The starting design was a nanobody modelled against an ASCH domain-containing protein from Nostocales, with all three CDR loops engaged. Every structure and outcome described here was computed, and none was measured in an experiment. Residues are numbered sequentially along each chain, not by an antibody scheme.

Target: MKALSVRQPWAWAIIYALKDIENRGWPIHYRGDILIHAAKTCTKKEYQVAREFCQGMGIVIPDLISLRRGQVIGIVTIVDCKFSQVASGWGLPGQYHWKLENPREITPIPYIGRLGIFEVPDDLVMEVAA

Starting design: ELQLVESGGGLVQAGGSLTVSCAASGSGYEIDRMGWSRQAPGKERELVAEISRDGSTNYADTVKGRFTISRDNAKNTLYLQMNSLKPEDTAMYYCAADAADWVGYIQDDYWGQGTQVTVSG

The two are predicted to dock like this:
């Protein structure tokens, strides 16, 4: 199953806070389900910047120590990708906006993230019952 | 913007050794994983080796035992030591880094312009 490594707290926001745009400097042509891998690296400074961003949107994020890292944490569906010069909610200007839908939890999988899009064995993936 | 600059490419005889390096520069980035990919003419770019911040490595099967990736986190410099080179190793070698720009709330993959490695014989 395809996976993407996303730094915290943005990985948490995709799965738990309805973050529906991932900002990247490159377009994605794939459409369908993708695993969200929470990156191992998250500094106190980058956490604080993201916390302030989320707070401005009325979203309270977990404490840094509570965030899962180095793990696959959820599934989301990529439904569109457009370049935008205009900010829009979670979308930043001058970025490719990867449009995300249907976020859902999985039983977390400790996993080493890789550059770009990578593969995780399908038999490791267990969705949490709704 | 994070800049990645490769160096150390060149012409080498089969069975020889070469080290390529990549210097990362730019303020306000937190670099996580770095790696080397290569592209031969008419072929897709393929991963050669990658190394995480904590030193964990991953190698393509075609280079295991011959190539060694390392990084200097203090200098943000990436190295690939290539031993027992074969003509099949001839390619443009690209440095890559997964990094976040906390000022712009952007996480992305950054790529260098590449350095040519040519193995003759």
């Amino acid at each position: 199953m395809k996976a993407l490594s996303v730094r915290q707290p943005w990985a948490w926001a995709i799965i738990y806070a309805l973050k529906d745009i991932e900002n990247r400097g490159w377009p994605i042509h794939y459409r369908g389900d993708i695993l969200i891998h929470a990156a191992k690296t998250c500094t106190k400074k980058e956490y604080q910047v993201a916390r302030e961003f989320c707070q401005g949107m009325g979203i309270v994020i977990p404490d840094l120590i509570s965030l899962r890292r180095g793990q696959v944490i959820g599934i989301v569906t990529i439904v569109d990708c457009k370049f935008s010069q205009v900010a829009s909610g979670w979308g930043l200007p001058g970025q490719y906006h990867w449009k995300l839908e249907n976020p859902r939890e999985i039983t977390p999988i400790p996993y080493i993230g890789r550059l770009g899009i990578f593969e995780v064995p399908d038999d490791l993936v267990m969705e949490v019952a709704a | 913007e994070l800049q990645l600059v490769e160096s150390g490419g060149g012409l080498v005889q089969a069975g020889g050794s070469l080290t390529v390096s990549c210097a990362a520069s730019g303020s306000g980035y937190e670099i996580d994983r770095m790696g080397w990919s290569r592209q031969a003419p008419g072929k897709e770019r393929e991963l050669v080796a990658e190394i995480s911040r904590d030193g964990s490595t991953n190698y393509a099967d075609t280079v295991k035992g011959r190539f060694t990736i390392s990084r200097d986190n203090a200098k943000n410099t990436l190295y690939l030591q290539m031993n027992s080179l074969k003509p099949e190793d001839t390619a443009m070698y690209y440095c890559a880094a997964d990094a976040a720009d906390w000022v712009g709330y952007i996480q992305d993959d950054y790529w260098g312009q590449g350095t040519q490695v040519t193995v003759s014989g």

In CDR1, E30 and D32 lay against target R7, T41 and T43, while R33 met the target's G113–L115 loop. In CDR2, E50 and N58 leaned on target R114, and D54 formed a salt bridge with target K40. CDR3 placed Y105 on a hydrophobic patch of target W10, V49, F53 and L92, while Q107 hydrogen-bonded to the backbone of target S5 and R7, and D108 to that of target G25. Each variant was compared with the baseline, the best design up to that point.

## Position 33

The first substitution was R to L at position 33, where arginine lay along target G113, R114 and L115 and hydrogen-bonded to that loop's backbone. The variant ranked about the same and was not kept. Leucine lost the hydrogen bonding but still rested on target R114 and L115, which suggested that nonpolar contact supplied much of this position's value.

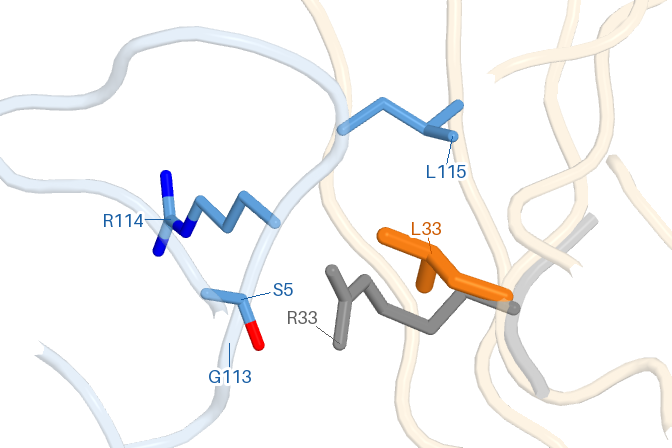
R to L at position 33 with target S5, G113, R114 and L115; the old side chain is gray, the new one orange and the target residues blue. These views use one predicted model apiece and draw its polar contacts as dashes; a bond that most other predictions lack is treated as absent in the text.

## Position 102

In CDR3, W to H at position 102 replaced a tryptophan that only grazed target K45 and V49. The ranking hardly moved, and the baseline stood. Histidine brushed target K45 alone, so the larger ring had probably contributed little.

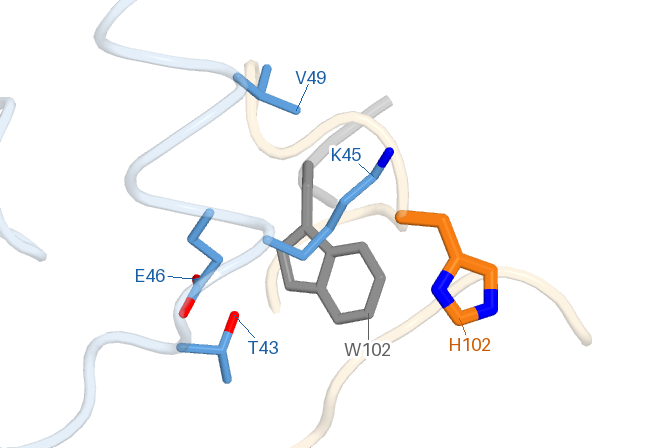
W to H at position 102, with target T43, K45, E46 and V49.

## Position 56

S to D at position 56 altered a CDR2 serine that had no lasting contact with the target. This variant ranked higher and became the baseline. Aspartate rested against target I112. Its negative charge may also have suited a surface carrying target K40 and R114, although no salt bridge from it appeared in this variant.

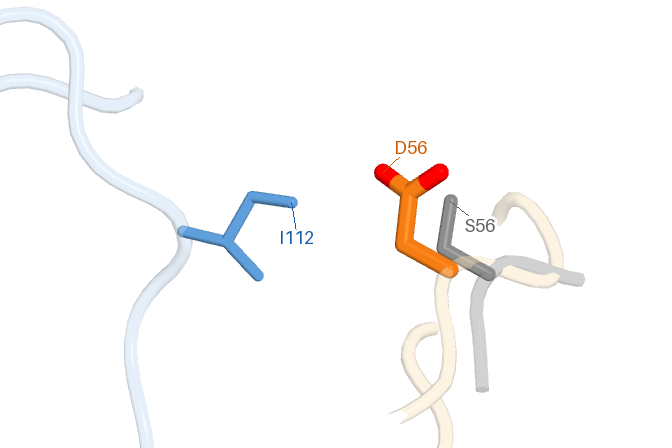
S to D at position 56, with target I112.

## Positions 30 and 34

E to H at position 30 was paired with M to F at position 34, both in CDR1. The glutamate had touched target T43 and made a backbone hydrogen bond to target R7, while the methionine skimmed target L115. The pair ranked lower and was dropped. Histidine still hydrogen-bonded to target R7 and phenylalanine remained marginal, but binder D56 left target I112. Losing an acid beside an arginine was a plausible cost, though neither substitution was tested alone.

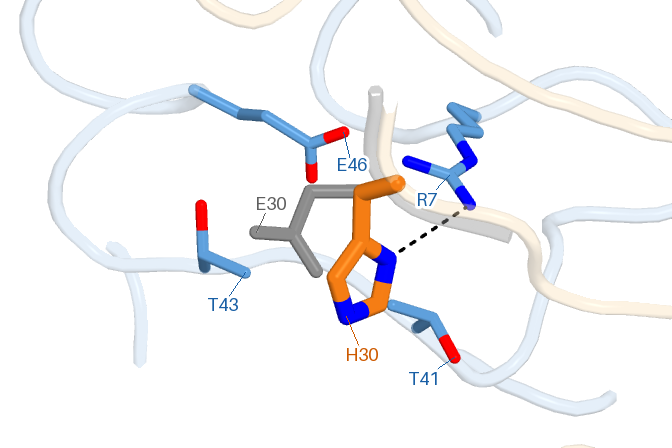
E to H at position 30, with target R7, T41, T43 and E46.

## Position 54

D to G at position 54 removed the CDR2 side chain that formed a salt bridge with target K40. The result ranked below the baseline, so aspartate stayed. Glycine made no persistent contact, and the missing charge pair was the simplest explanation, perhaps compounded by a more flexible loop.

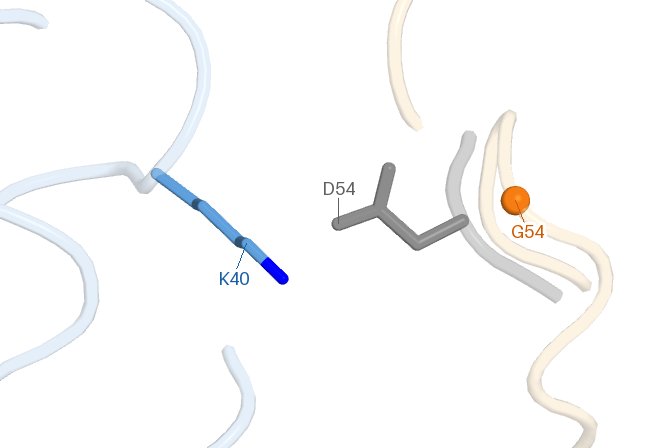
D to G at position 54, with target K40.

## Positions 31 and 32

This CDR1 variant combined I to E at position 31 with D to E at position 32. The isoleucine had scarcely reached target R7, and the aspartate had hydrogen-bonded to target T41. It ranked lower and was set aside. E31 remained peripheral, while E32 added hydrogen bonds to the backbone of target K40 and T41. Elsewhere, binder Y105 lost target W10 and binder I106 lost target Q95, so the local gains may have come at the expense of CDR3's fit.

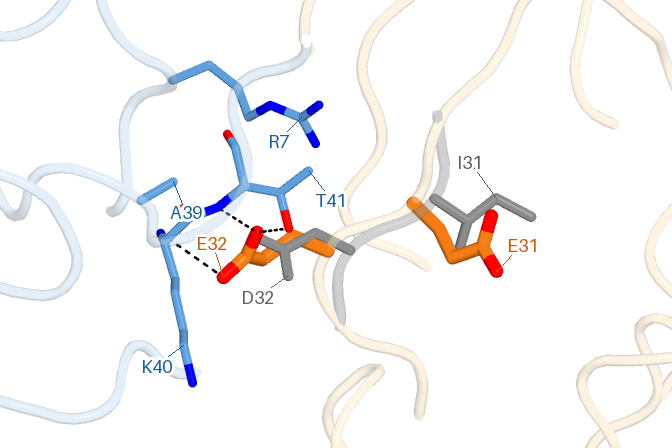
I to E at position 31 and D to E at position 32, with target R7, A39, K40 and T41.

## Positions 33 and 58

R to S at position 33 came with N to W at position 58. The CDR1 arginine had spanned target G113 to L115, and the CDR2 asparagine had touched target R114. Together the substitutions ranked lower, and neither was retained. Serine only just reached target L115, while tryptophan stayed against target R114. Since leucine had been tolerated at 33, serine may have been too small to cover the loop, but the bulky tryptophan could also have been responsible.

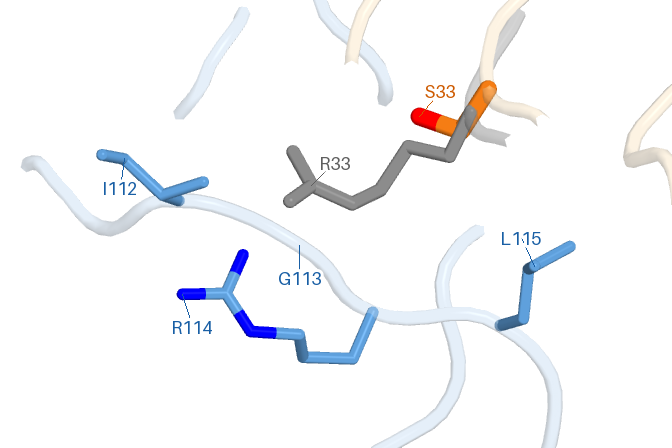
R to S at position 33, with target I112, G113, R114 and L115.

## Position 107

Q to H at position 107 changed a CDR3 glutamine that nestled against target V6, R7 and R24 and hydrogen-bonded to the backbone of target S5 and R7. The variant ranked lower, leaving glutamine in place. Histidine still bonded to target R7 and R24, but no longer to S5. A rigid ring probably could not reproduce the donor and acceptor geometry of the flexible amide.

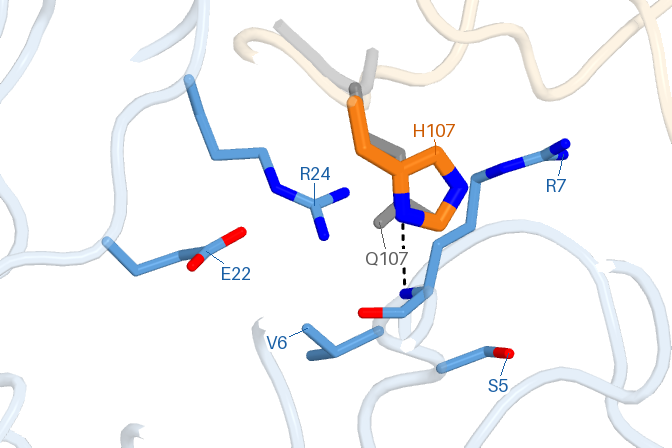
Q to H at position 107, with target S5, V6, R7, E22 and R24.

## Position 50

In CDR2, E to Y at position 50 replaced a glutamate that lay against target R114 and hydrogen-bonded to the backbone of target L115. This design ranked far lower and was discarded. It could not be placed reliably on the target, so there were no new contacts to interpret. Plausibly, a large neutral ring could not stand in for a carboxylate beside an arginine and a backbone amide.

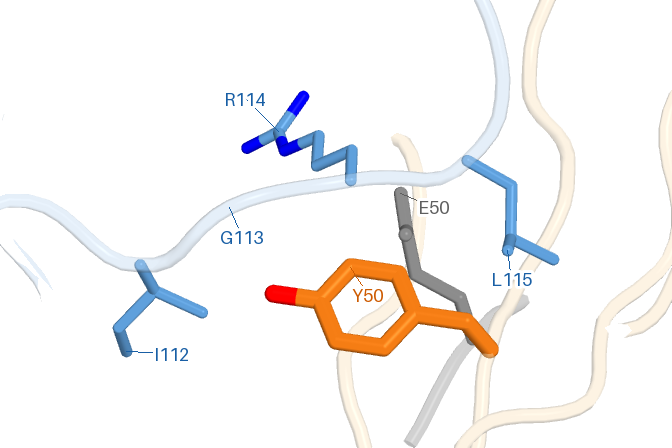
E to Y at position 50, with target I112, G113, R114 and L115.

## Position 30

E to D at position 30 shortened the CDR1 acid that touched target T43 and made a backbone hydrogen bond to target R7. The variant ranked higher and took over as the baseline. Aspartate formed a salt bridge with target R7, although it also sat near the like charge of target E46. The shorter side chain apparently positioned its carboxylate well enough to outweigh that repulsion.

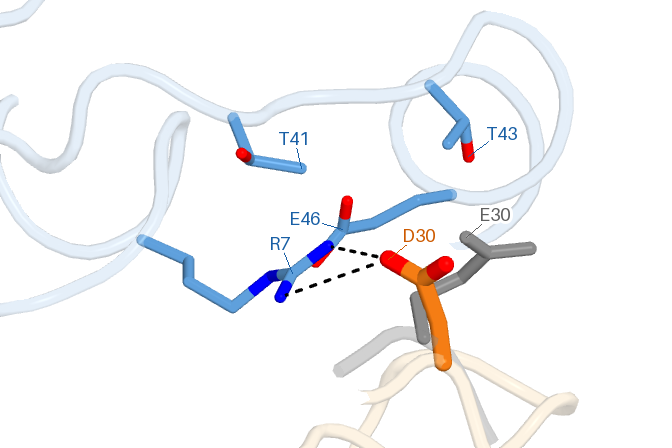
E to D at position 30, with target R7, T41, T43 and E46.

## Position 54 revisited

D to K at position 54 reversed the charge of the CDR2 residue paired with target K40. The design ranked far lower and was not kept. Two lysines now lay close together where the salt bridge had been. Read alongside the glycine variant, this pointed to electrostatics: removing the attraction was costly, and replacing it with repulsion was costlier.

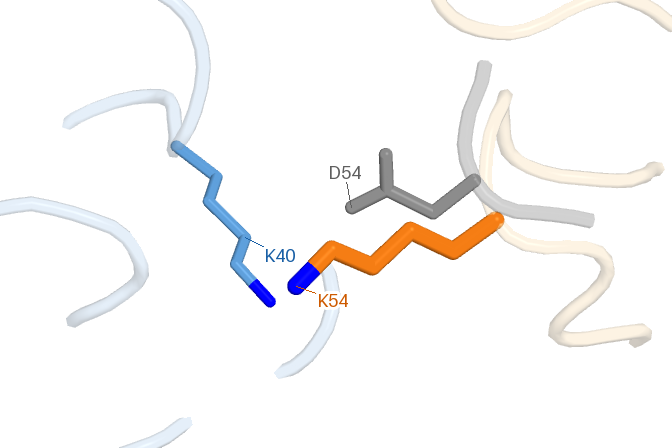
D to K at position 54, with target K40.

## Positions 33 and 107

R to T at position 33 and Q to Y at position 107 altered residues that both hydrogen-bonded to target backbone, the arginine at G113 and the glutamine at S5 and R7. The combination ranked far below the baseline, which was retained. Threonine touched only target L115, and tyrosine lay on target V6 and R7. Neither kept its hydrogen bonds. The simultaneous losses in CDR1 and CDR3 likely explained the fall, though their shares could not be separated.

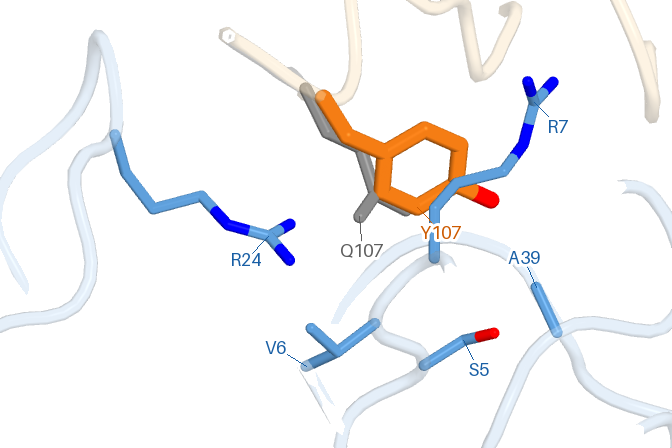
Q to Y at position 107, with target S5, V6, R7, R24 and A39.

## Position 33 revisited

R to K at position 33 exchanged one basic residue for another along target G113, R114 and L115. Lysine ranked lower, so arginine remained. The new side chain touched the same residues and preserved the hydrogen bond to the backbone of target G113. The contacts did not explain the result, particularly as leucine had been tolerated in an earlier baseline.

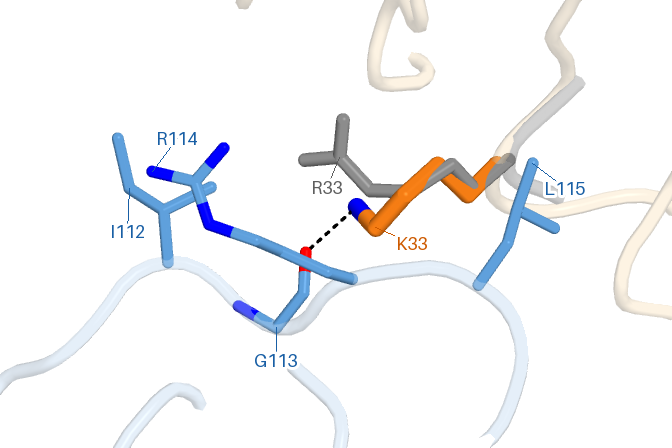
R to K at position 33, with target I112, G113, R114 and L115.

## Position 98

D to N at position 98 neutralized a CDR3 aspartate in faint contact with target L115. The variant ranked roughly level with the baseline and was not adopted. Asparagine gained a hydrogen bond to target R7, but among other shifts binder Q107 lost its bond to target S5 and binder D56 left target I112. Gains and losses may have cancelled.

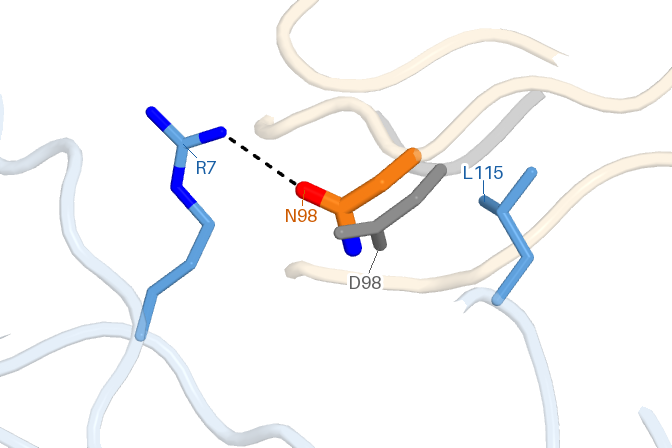
D to N at position 98, with target R7 and L115.

## Positions 102 and 103

W to P at position 102 was combined with V to T at position 103 in CDR3. In this baseline the tryptophan rested on target K45, while the valine had no regular partner. The pair ranked higher, and both were carried forward. Proline made a backbone hydrogen bond to target K45, threonine lightly touched target K45 and V49, and binder A100 gained contact with target E46. The loop may have settled better against the target helix, but neither substitution could be credited alone.

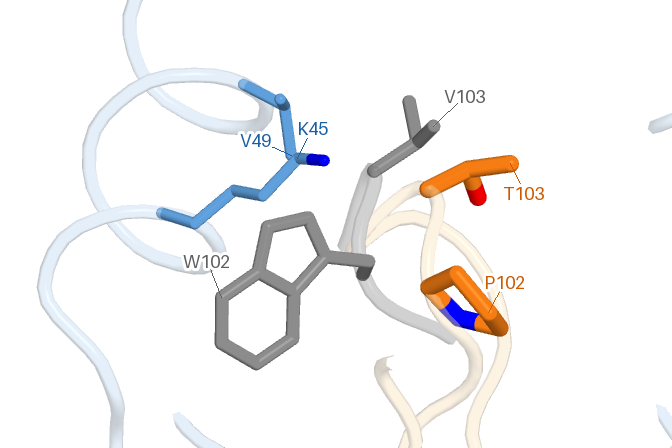
W to P at position 102 and V to T at position 103, with target K45 and V49.

## Position 96

At the base of CDR3, A to W at position 96 enlarged a residue that hardly reached target L115. The variant ranked far lower, and alanine was kept. Tryptophan pressed on target L115, as did binder D109 and W111, but binder R33 lost that contact and binder D30 lost a backbone hydrogen bond to target R7. The added bulk probably disturbed the seating of CDR1.

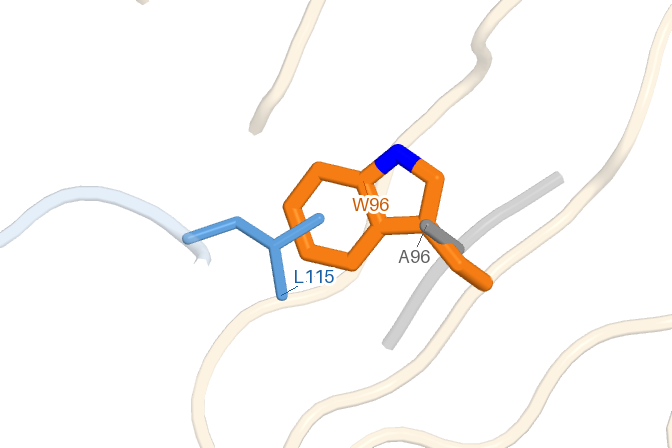
A to W at position 96, with target L115.

## Position 105

Y to L at position 105 replaced the CDR3 ring lying on target W10, V49 and F53. The ranking was essentially unchanged, and tyrosine stayed. Leucine covered the same residues, suggesting that this patch called for hydrophobic bulk without requiring an aromatic ring or a hydroxyl.

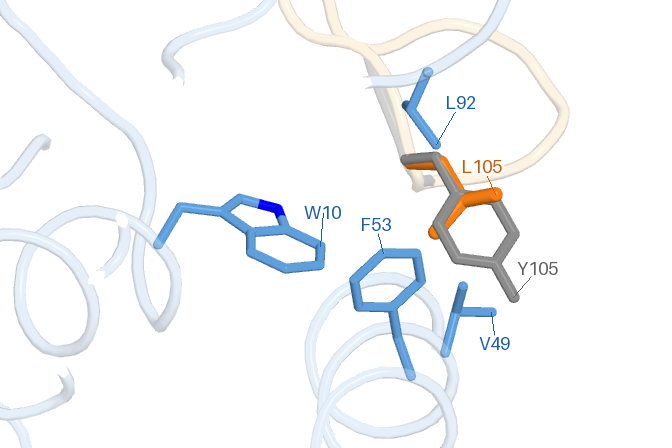
Y to L at position 105, with target W10, V49, F53 and L92.

## Position 109

D to L at position 109 replaced a CDR3 aspartate that hydrogen-bonded to target W26. This variant ranked higher and became the baseline. Leucine made only glancing contact with target W26, L115 and G116, while binder E50 came to rest against target L115. Such light contacts explained little, though a nonpolar residue may have been easier than a carboxylate to shield from water beside these hydrophobic neighbours.

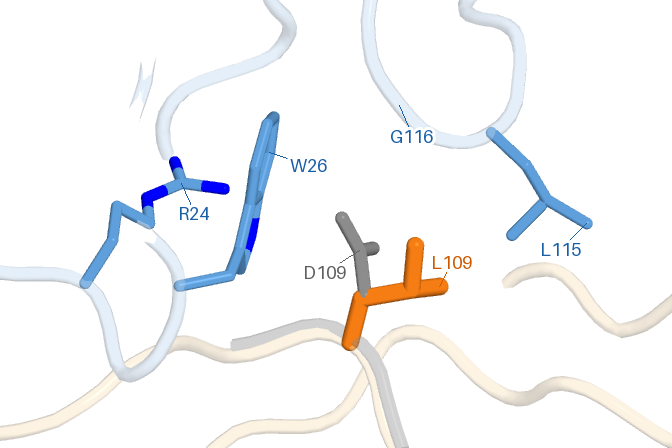
D to L at position 109, with target R24, W26, L115 and G116.

## The resulting design

That last baseline was the best design overall, ranking far higher than the start and having a confidently predicted interface. It carried E to D at position 30, S to D at position 56, W to P at position 102, V to T at position 103 and D to L at position 109.

Final design: ELQLVESGGGLVQAGGSLTVSCAASGSGYDIDRMGWSRQAPGKERELVAEISRDGDTNYADTVKGRFTISRDNAKNTLYLQMNSLKPEDTAMYYCAADAADPTGYIQDLYWGQGTQVTVSG

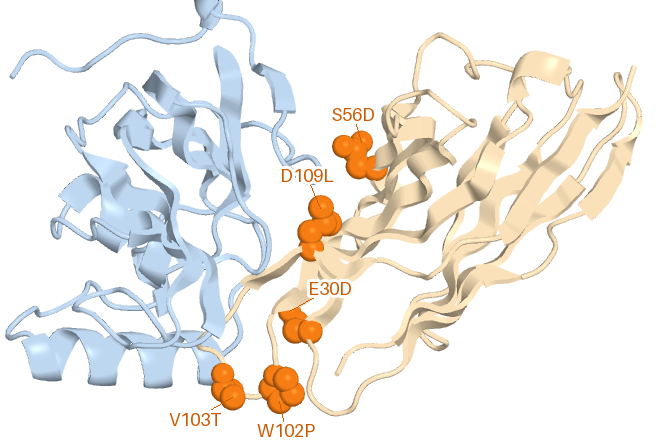
The final complex, with the target pale blue, the binder pale orange and the side chains that differ from the start as orange spheres.

## What the target favored

The predictions favored acidic binder residues facing the target's basic ones. In the final model, binder D30, D54 and D56 formed salt bridges with target R7, K40 and R114, respectively. They also favored keeping binder E50 and Q107, whose carboxylate and amide suited the target's backbone. Binder position 33 accepted arginine or leucine against the target's G113–L115 loop, and position 105 accepted tyrosine or leucine on the hydrophobic patch. Elsewhere in CDR3, the preference was for P102 together with T103, and for leucine over aspartate at 109.

The changes to avoid, by the same predictions, were removing or especially reversing the charge at binder position 54, placing a large ring at 50 or 96, and using histidine at 107 or lysine at 33. Additional contacts were no guarantee of a higher rank when established ones were lost in exchange.